# Fitting a minibinder to a bacterial PaaI family thioesterase

An arginine on a strand of the target, a bacterial PaaI family thioesterase, sits among acidic and aromatic side chains of an 87-residue helical minibinder. From there, the binder's first helix runs across neighbouring strands to a loop.

Target sequence: MSSPVGETFFGRRIPFLDLLGARTEGREKGRAVVTLEMREELRNSWQFAHGGVIVTLLDVCMGSAAVTVDPEAKGIVTAALSVSFFRSADGALRAEGRVLRGGRSIVHCEGEVRDAAGELVAKALGTFRLKRKSEDDPTRP

Starting binder: SGSEELQEELDDMFVDAYYQVEVDIAQLADGAKKSEEGKRLLRKAKRIANRFEDGAQADADAKTFAKLMLKAQKAARELRESVERHQ

A model of the two together, with the target as the first chain:
Amino acid sequence: MSSPVGETFFGRRIPFLDLLGARTEGREKGRAVVTLEMREELRNSWQFAHGGVIVTLLDVCMGSAAVTVDPEAKGIVTAALSVSFFRSADGALRAEGRVLRGGRSIVHCEGEVRDAAGELVAKALGTFRLKRKSEDDPTRP
Amino acid sequence: SGSEELQEELDDMFVDAYYQVEVDIAQLADGAKKSEEGKRLLRKAKRIANRFEDGAQADADAKTFAKLMLKAQKAARELRESVERHQ
């Protein structure tokens, strides 16, 4: 029961994820799942999932989880990602994001990608900044 | 304020430490599966790391996080030592 990915980010469409063919299985408090079926255009030179595809799935699943922690947030942006790869991947990929700790402005998430056999492909730590008002903040540090 | 900034720095430290423990466990898993001691220590490390994750999601205080972090780091070290002994 997957849905278009745009339904996980404040109802907004994310054209890059549509291009990839990524789908969400929805989300709940602190958790989100995104899936992708590999195809030729997404392969690296070794004929497995390009690392950038894996990173995108991790970013989206963690960001999707992060948006659940503050109902007053107007948006969310990725501040940092750290990714570790353990296995080459092909076929059906499943990315799961989980909130580790969330405050009013900074949310930390863990993400993982598994292949169809359930084997761990990659893990990530993501830091996300929640946005409450953007256009009335002209200041710089 | 200074108190909120300190809490965010502590959160960063604990989250980074938790992530490193998880990466270490994942990196050691294949080696650990080569012995019964390794398999037992892998299960123990995963269980302790899950308790650390559960504490983070329950908004446990800094003292509780530090205690869970130290237990998880110890479990990861024991696992690494076992894997190295059975190489």
């Amino acid at each position: 029961m997957s849905s278009p990915v745009g339904e996980t980010f404040f109802g907004r469409r994310i054209p890059f994820l549509d291009l990839l063919g990524a789908r969400t299985e929805g989300r709940e408090k602190g958790r989100a799942v995104v899936t992708l079926e590999m195809r030729e255009e997404l392969r690296n030179s070794w004929q497995f999932a390009h690392g950038g595809v894996i990173v995108t799935l991790l970013d989206v699943c963690m960001g999707s989880a992060a948006v659940t922690v503050d109902p007053e947030a107007k948006g969310i942006v990725t501040a940092a990602l750290s990714v570790s790869f353990f296995r080459s991947a092909d076929g059906a990929l499943r990315a799961e994001g989980r909130v580790l700790r969330g405050g009013r402005s900074i949310v930390h998430c863990e993400g993982e990608v598994r292949d169809a056999a359930g084997e761990l492909v990659a893990k990530a730590l993501g830091t996300f900044r929640l946005k409450r008002k953007s256009e009335d903040d002209p200041t710089r540090p | 304020s200074g108190s909120e900034e300190l809490q965010e720095e502590l959160d960063d430290m604990f989250v980074d430490a938790y992530y490193q423990v998880e990466v270490d466990i994942a990196q050691l898993a294949d080696g650990a599966k080569k012995s019964e001691e390794g398999k037992r220590l892998l299960r123990k490390a995963k269980r302790i790391a899950n308790r650390f994750e559960d504490g983070a999601q329950a908004d446990a205080d800094a003292k509780t996080f530090a205690k869970l972090m130290l237990k998880a780091q110890k479990a990861a070290r024991e696992l690494r030592e076992s894997v190295e002994r059975h190489q």

Every structure and outcome here comes from computation, with no affinity measured. Each mutant is built on the running best, initially the starting binder, and compared with it. Residues cited with numbers of 82 or higher are the target's, and the rest are the binder's.

## The rim and Leu125

Problem: I'm planning to introduce Gln27Val. What happens to binding?

Solution: Predicted binding decreases. Gln27, on helix 1, lies against target Phe86. Valine may be too short to replace it, but the mutant cannot be placed reliably enough to tell.

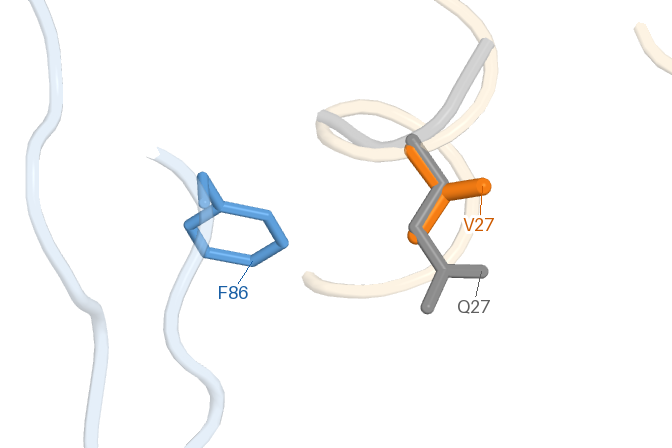
Gln27Val beside target Phe86, with the old side chain gray, the new one orange and the target blue. Only one of the repeated predictions is pictured each time, with dashes for its possible hydrogen bonds; the text counts only contacts that most of the models share.

Problem: Gln57Met: keep or toss, binding-wise?

Solution: Either. Predicted binding is about the same, and the running best retains Gln57. This helix 2 residue hydrogen-bonds to the backbone of target Val99. Methionine instead bonds through its own backbone to Arg101, while binder Asp59 loses its salt bridge there. Gains and losses may cancel.

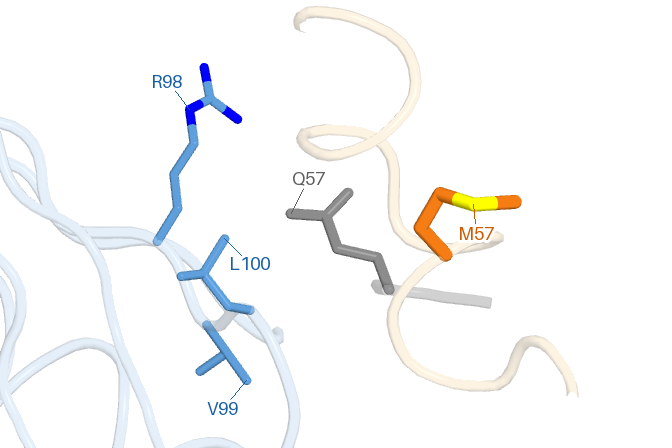
Gln57Met with target Arg98, Val99 and Leu100.

Problem: If Asp16Gln were made, would binding to the target suffer?

Solution: No, binding is actually predicted to improve, and this becomes the running best. Asp16, on helix 1, only grazes target Leu125, whereas the longer glutamine rests against it. That apparently outweighs losing binder Asp12's hydrogen bond to His108.

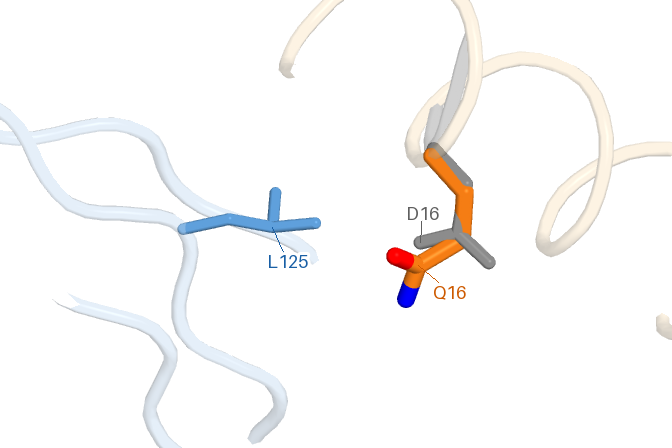
Asp16Gln with target Leu125.

Problem: I'm planning to introduce Gln16Ile. What happens to binding?

Solution: Predicted binding decreases sharply. Isoleucine hardly reaches target Leu125, and binder Val15 leaves Leu100, although Asp12 regains its bond to His108. Reach seems to matter more here than hydrophobicity.

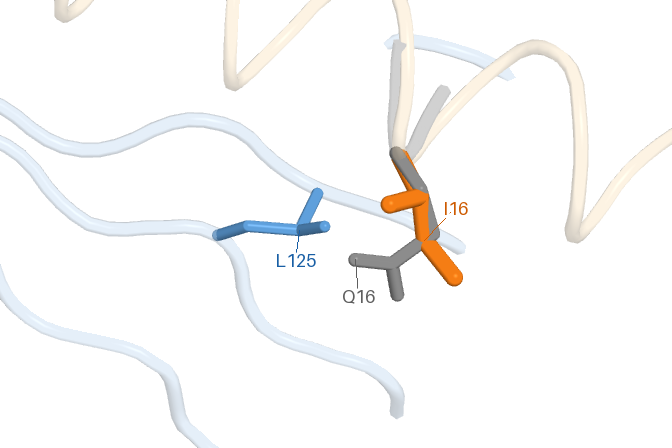
Gln16Ile with target Leu125.

## The strands beneath helix 1

Problem: Tyr19Asn: keep or toss, binding-wise?

Solution: Toss; predicted binding worsens greatly. Tyr19, on helix 1, nestles against target Ser82, Lys123, Ala124 and Leu125. It hydrogen-bonds to the backbones of Ser82, Ser84 and Lys123, and to the Ser84 side chain. Asparagine is probably too small to span this patch, though the mutant's placement is uncertain.

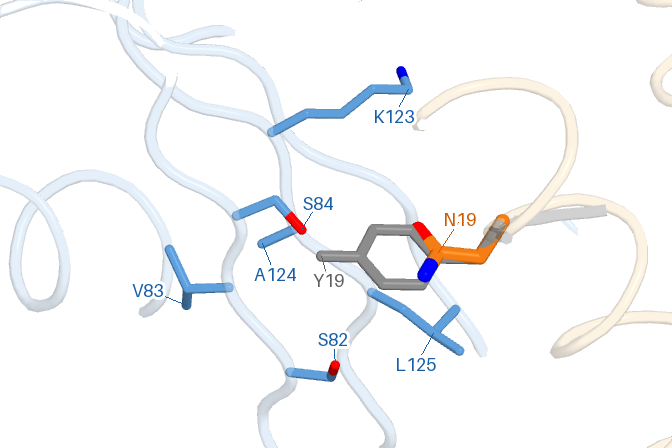
Tyr19Asn with target Ser82 to Ser84 and Lys123 to Leu125.

Problem: If Tyr19Leu and Asp59Trp were made, would binding suffer?

Solution: Yes, modelled binding would suffer badly. Leucine lacks the tyrosine hydroxyl, and tryptophan cannot form the salt bridge from loop residue Asp59 to target Arg101. No trustworthy arrangement emerges, and this pair alone cannot apportion the blame.

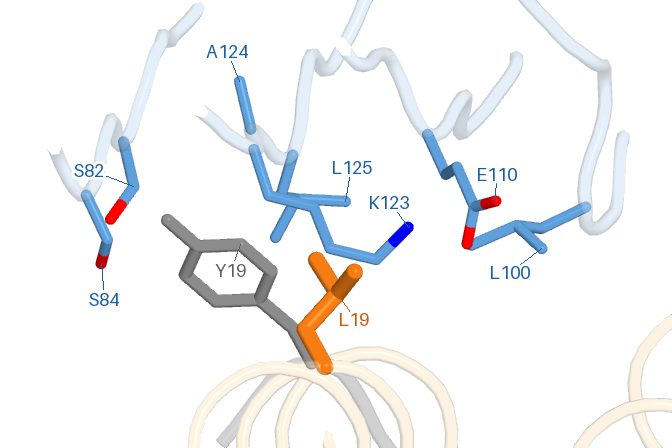
Tyr19Leu with target residues including Ser82, Ser84, Lys123 and Leu125.

Problem: I'm planning to introduce Asp12Val and Phe65Leu. What happens to binding?

Solution: Predicted binding increases, and both changes join the running best. Asp12 on helix 1 leans on target His108, and Phe65 on helix 3 on Arg101, while their replacements merely brush those partners. Binder Gln57 gains a backbone-to-backbone hydrogen bond with Leu100. The binder may settle more favorably, but neither change can be credited alone.

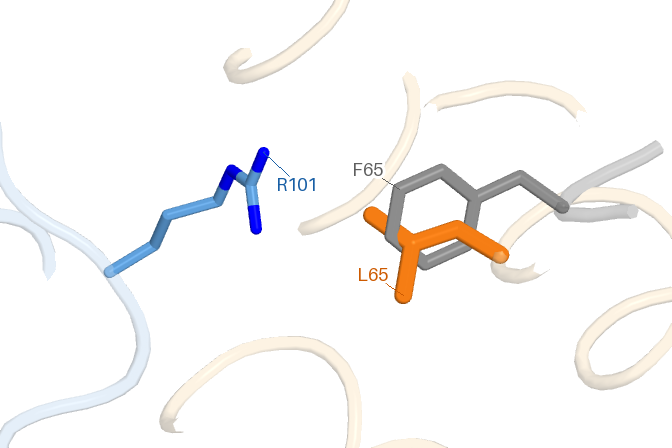
Phe65Leu with target Arg101.

Problem: Tyr19Trp: keep or toss, binding-wise?

Solution: Toss; computed binding is far worse. Tryptophan covers target Ser82, Val83, Ser84, Ala124 and Leu125 but makes none of tyrosine's hydrogen bonds. Aromatic bulk appears insufficient, even with binder Asp59 regaining its salt bridge to Arg101.

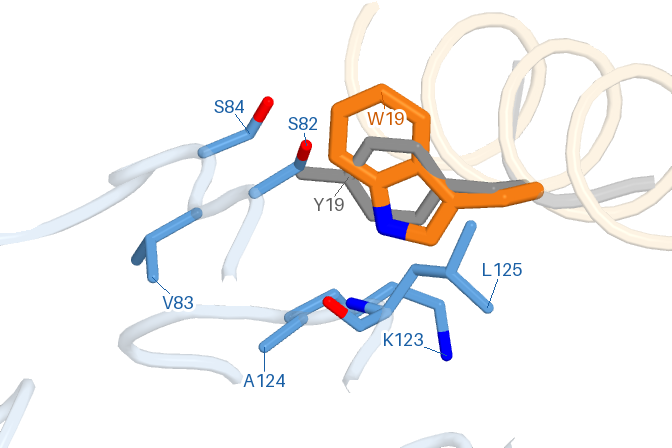
Tyr19Trp with target Ser82 to Ser84 and Lys123 to Leu125.

Problem: If Tyr18Arg were made, would binding suffer?

Solution: Yes, binding is expected to suffer. Tyr18, on helix 1, lies against target Leu100 and Glu110 and hydrogen-bonds to the latter. Arginine still touches Leu100 and forms a salt bridge with Glu110, but approaches the positive Arg98. Repulsion may explain the decline, along with lost contacts from binder Glu53 and Gln57 to Leu100 and from Ala60 to Arg101.

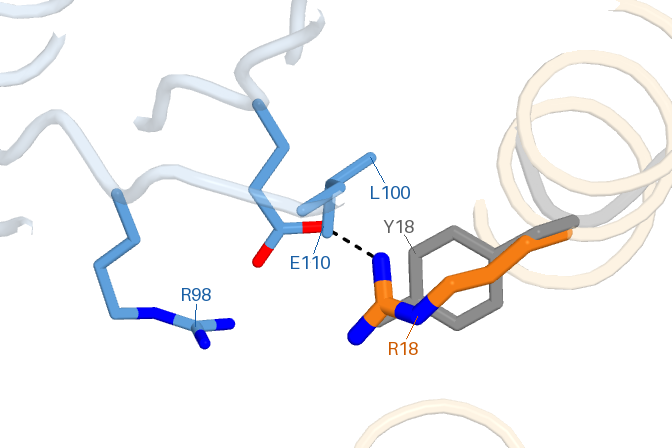
Tyr18Arg with target Arg98, Leu100 and Glu110.

## From Arg101 across to Ser82

Problem: I'm planning to introduce Asp11Thr. What happens to binding?

Solution: Predicted binding decreases. Asp11, on helix 1, both touches target Arg101 and forms a salt bridge with it. Neutral threonine preserves only the touch, suggesting that the charge matters.

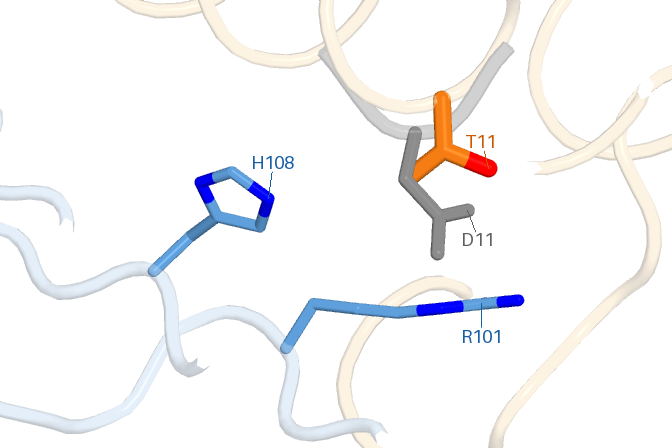
Asp11Thr with target Arg101 and His108.

Problem: Asp59Tyr: keep or toss, binding-wise?

Solution: Either. Modelled binding is essentially unaffected, so Asp59 stays. In the running best, this loop residue only skims target Arg101. Tyrosine lies against Arg101 and Gly102 and hydrogen-bonds to the Gly102 backbone, gains perhaps offset by the loss of binder Ala60's backbone bond to Arg101.

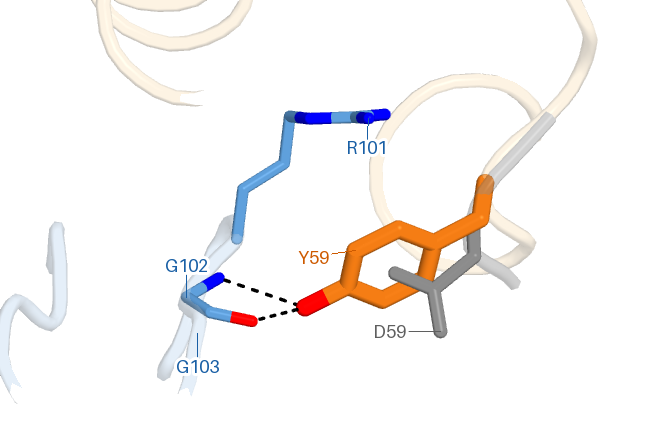
Asp59Tyr with target Arg101, Gly102 and Gly103.

Problem: If Tyr19Leu were made alone, would binding suffer?

Solution: Yes, predicted binding would suffer severely. Leucine reaches target Ala124 and Leu125 but gives up Ser82, Lys123 and all of tyrosine's hydrogen bonds. Taken with asparagine and tryptophan, this suggests that the site needs both a ring and a well-placed hydroxyl.

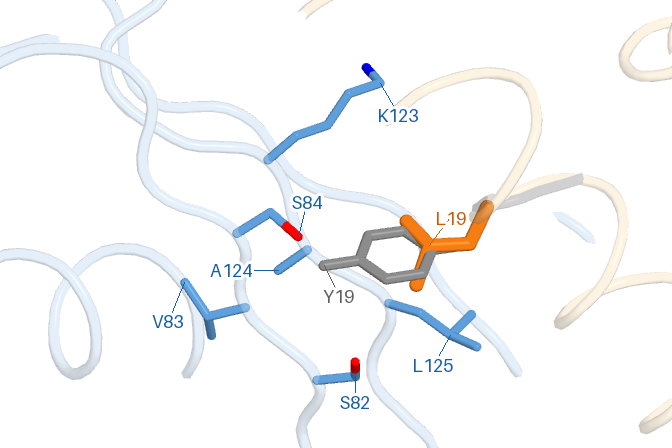
Tyr19Leu with target Ser82 to Ser84 and Lys123 to Leu125.

Problem: I'm planning to introduce Asp11Gly. What happens to binding?

Solution: Computed binding decreases steeply. Glycine loses both the salt bridge and the packing with target Arg101, and binder Tyr18 stops resting against Glu110. Glycine also tends to destabilize helices, which may be another reason it fares worse than threonine.

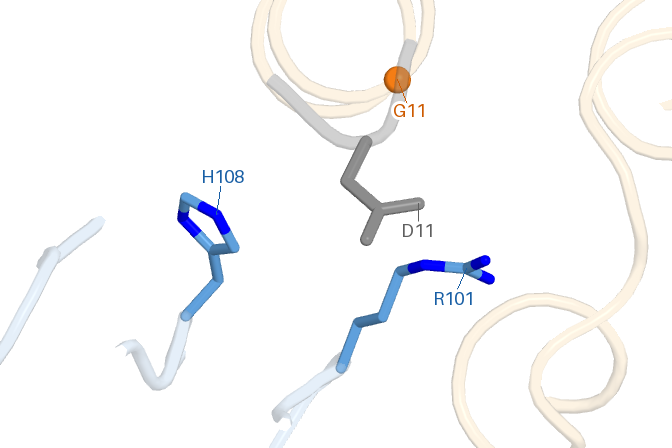
Asp11Gly with target Arg101 and His108.

## Around Glu110 and Lys123

Problem: Glu53Trp with Gly55Lys: keep or toss, binding-wise?

Solution: Toss; predicted binding worsens. On helix 2, tryptophan preserves Glu53's contact with target Leu100 and removes a negative charge near Glu110. Gly55 grazes Arg101, while lysine finds no lasting partner. Binder Tyr18 loses its hold on Glu110, and Gln57 its bond to Val99. These losses may explain the result, but cannot be assigned to either change.

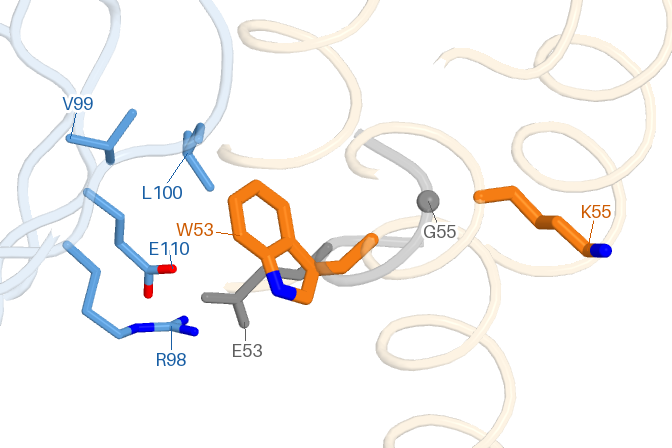
Glu53Trp and Gly55Lys with target Arg98, Val99, Leu100 and Glu110.

Problem: If Glu22His were made, would binding suffer?

Solution: Yes, modelled binding would suffer. Glu22, on helix 1, lies along target Lys123 and pairs with its charge. Histidine, usually neutral, keeps the contact without the salt bridge. That loss probably contributes, as may the loss of binder Tyr18's bond to Glu110, despite new contacts around Arg101.

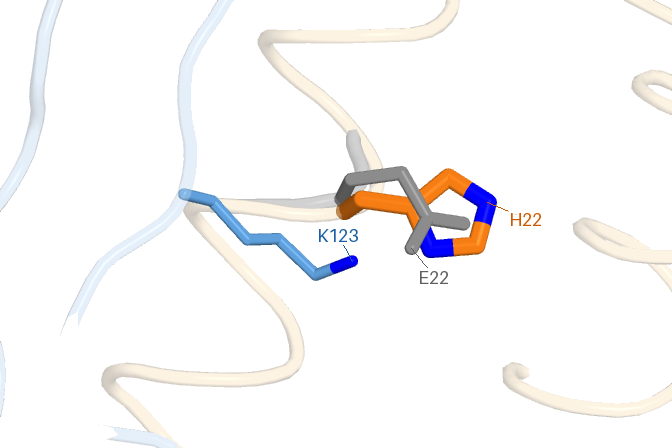
Glu22His with target Lys123.

Problem: I'm planning to introduce Glu53Arg. What happens to binding?

Solution: Predicted binding increases, and this becomes the running best. Glu53 rests on target Leu100 but sits near the similarly charged Glu110. Arginine scarcely touches either, so more favorable electrostatics is the likely explanation. Tryptophan also removes the acid, but supplies no positive charge there and is tested only alongside Gly55Lys.

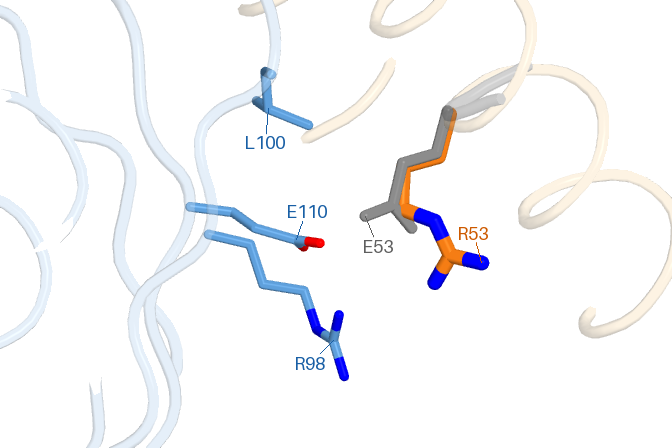
Glu53Arg with target Arg98, Leu100 and Glu110.

## The whole interface

The best design overall carries Asp12Val, Asp16Gln, Glu53Arg and Phe65Leu. Its predicted binding is far better than the starting binder's, and its interface is modelled with confidence.

Final binder: SGSEELQEELDVMFVQAYYQVEVDIAQLADGAKKSEEGKRLLRKAKRIANRFRDGAQADADAKTLAKLMLKAQKAARELRESVERHQ

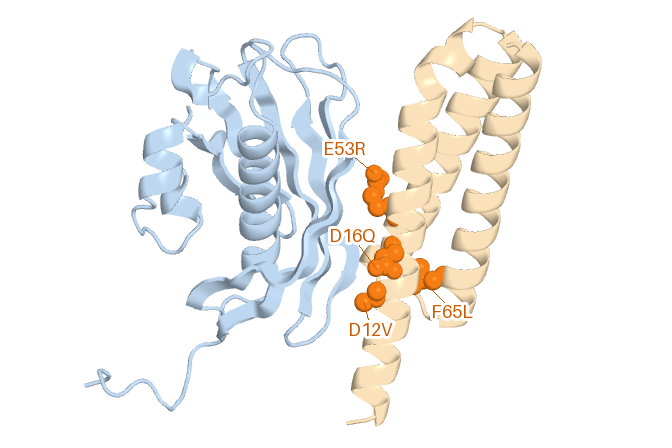
The final complex, with the target pale blue, the binder pale orange and side chains that differ from the start as orange spheres.

In this model, helix 1 stretches from Glu8, against target Ile106 and His108, to Asp30, paired with Arg87. Binder Val15 covers Leu100, His108 and Leu125, while Val23, Ala26 and Gln27 gather around Phe86. Binder Ala56, Gln57 and Ala60 hydrogen-bond along Val99 to Arg101, and Leu65 now rests against Arg101.

The predictions favor tyrosine at binder position 19, combining packing with hydrogen bonds to the target backbone, and acids at 11 and 22, facing Arg101 and Lys123. They also favor tyrosine at 18, glutamine at 16 and 27, arginine at 53, and Val12 together with Leu65. Positions 57 and 59 tolerate methionine and tyrosine, respectively. The predictions argue against replacing Tyr19, removing the acids at 11 and 22, putting beta-branched side chains at 16 or 27, and placing like charges beside target Arg98 or Glu110.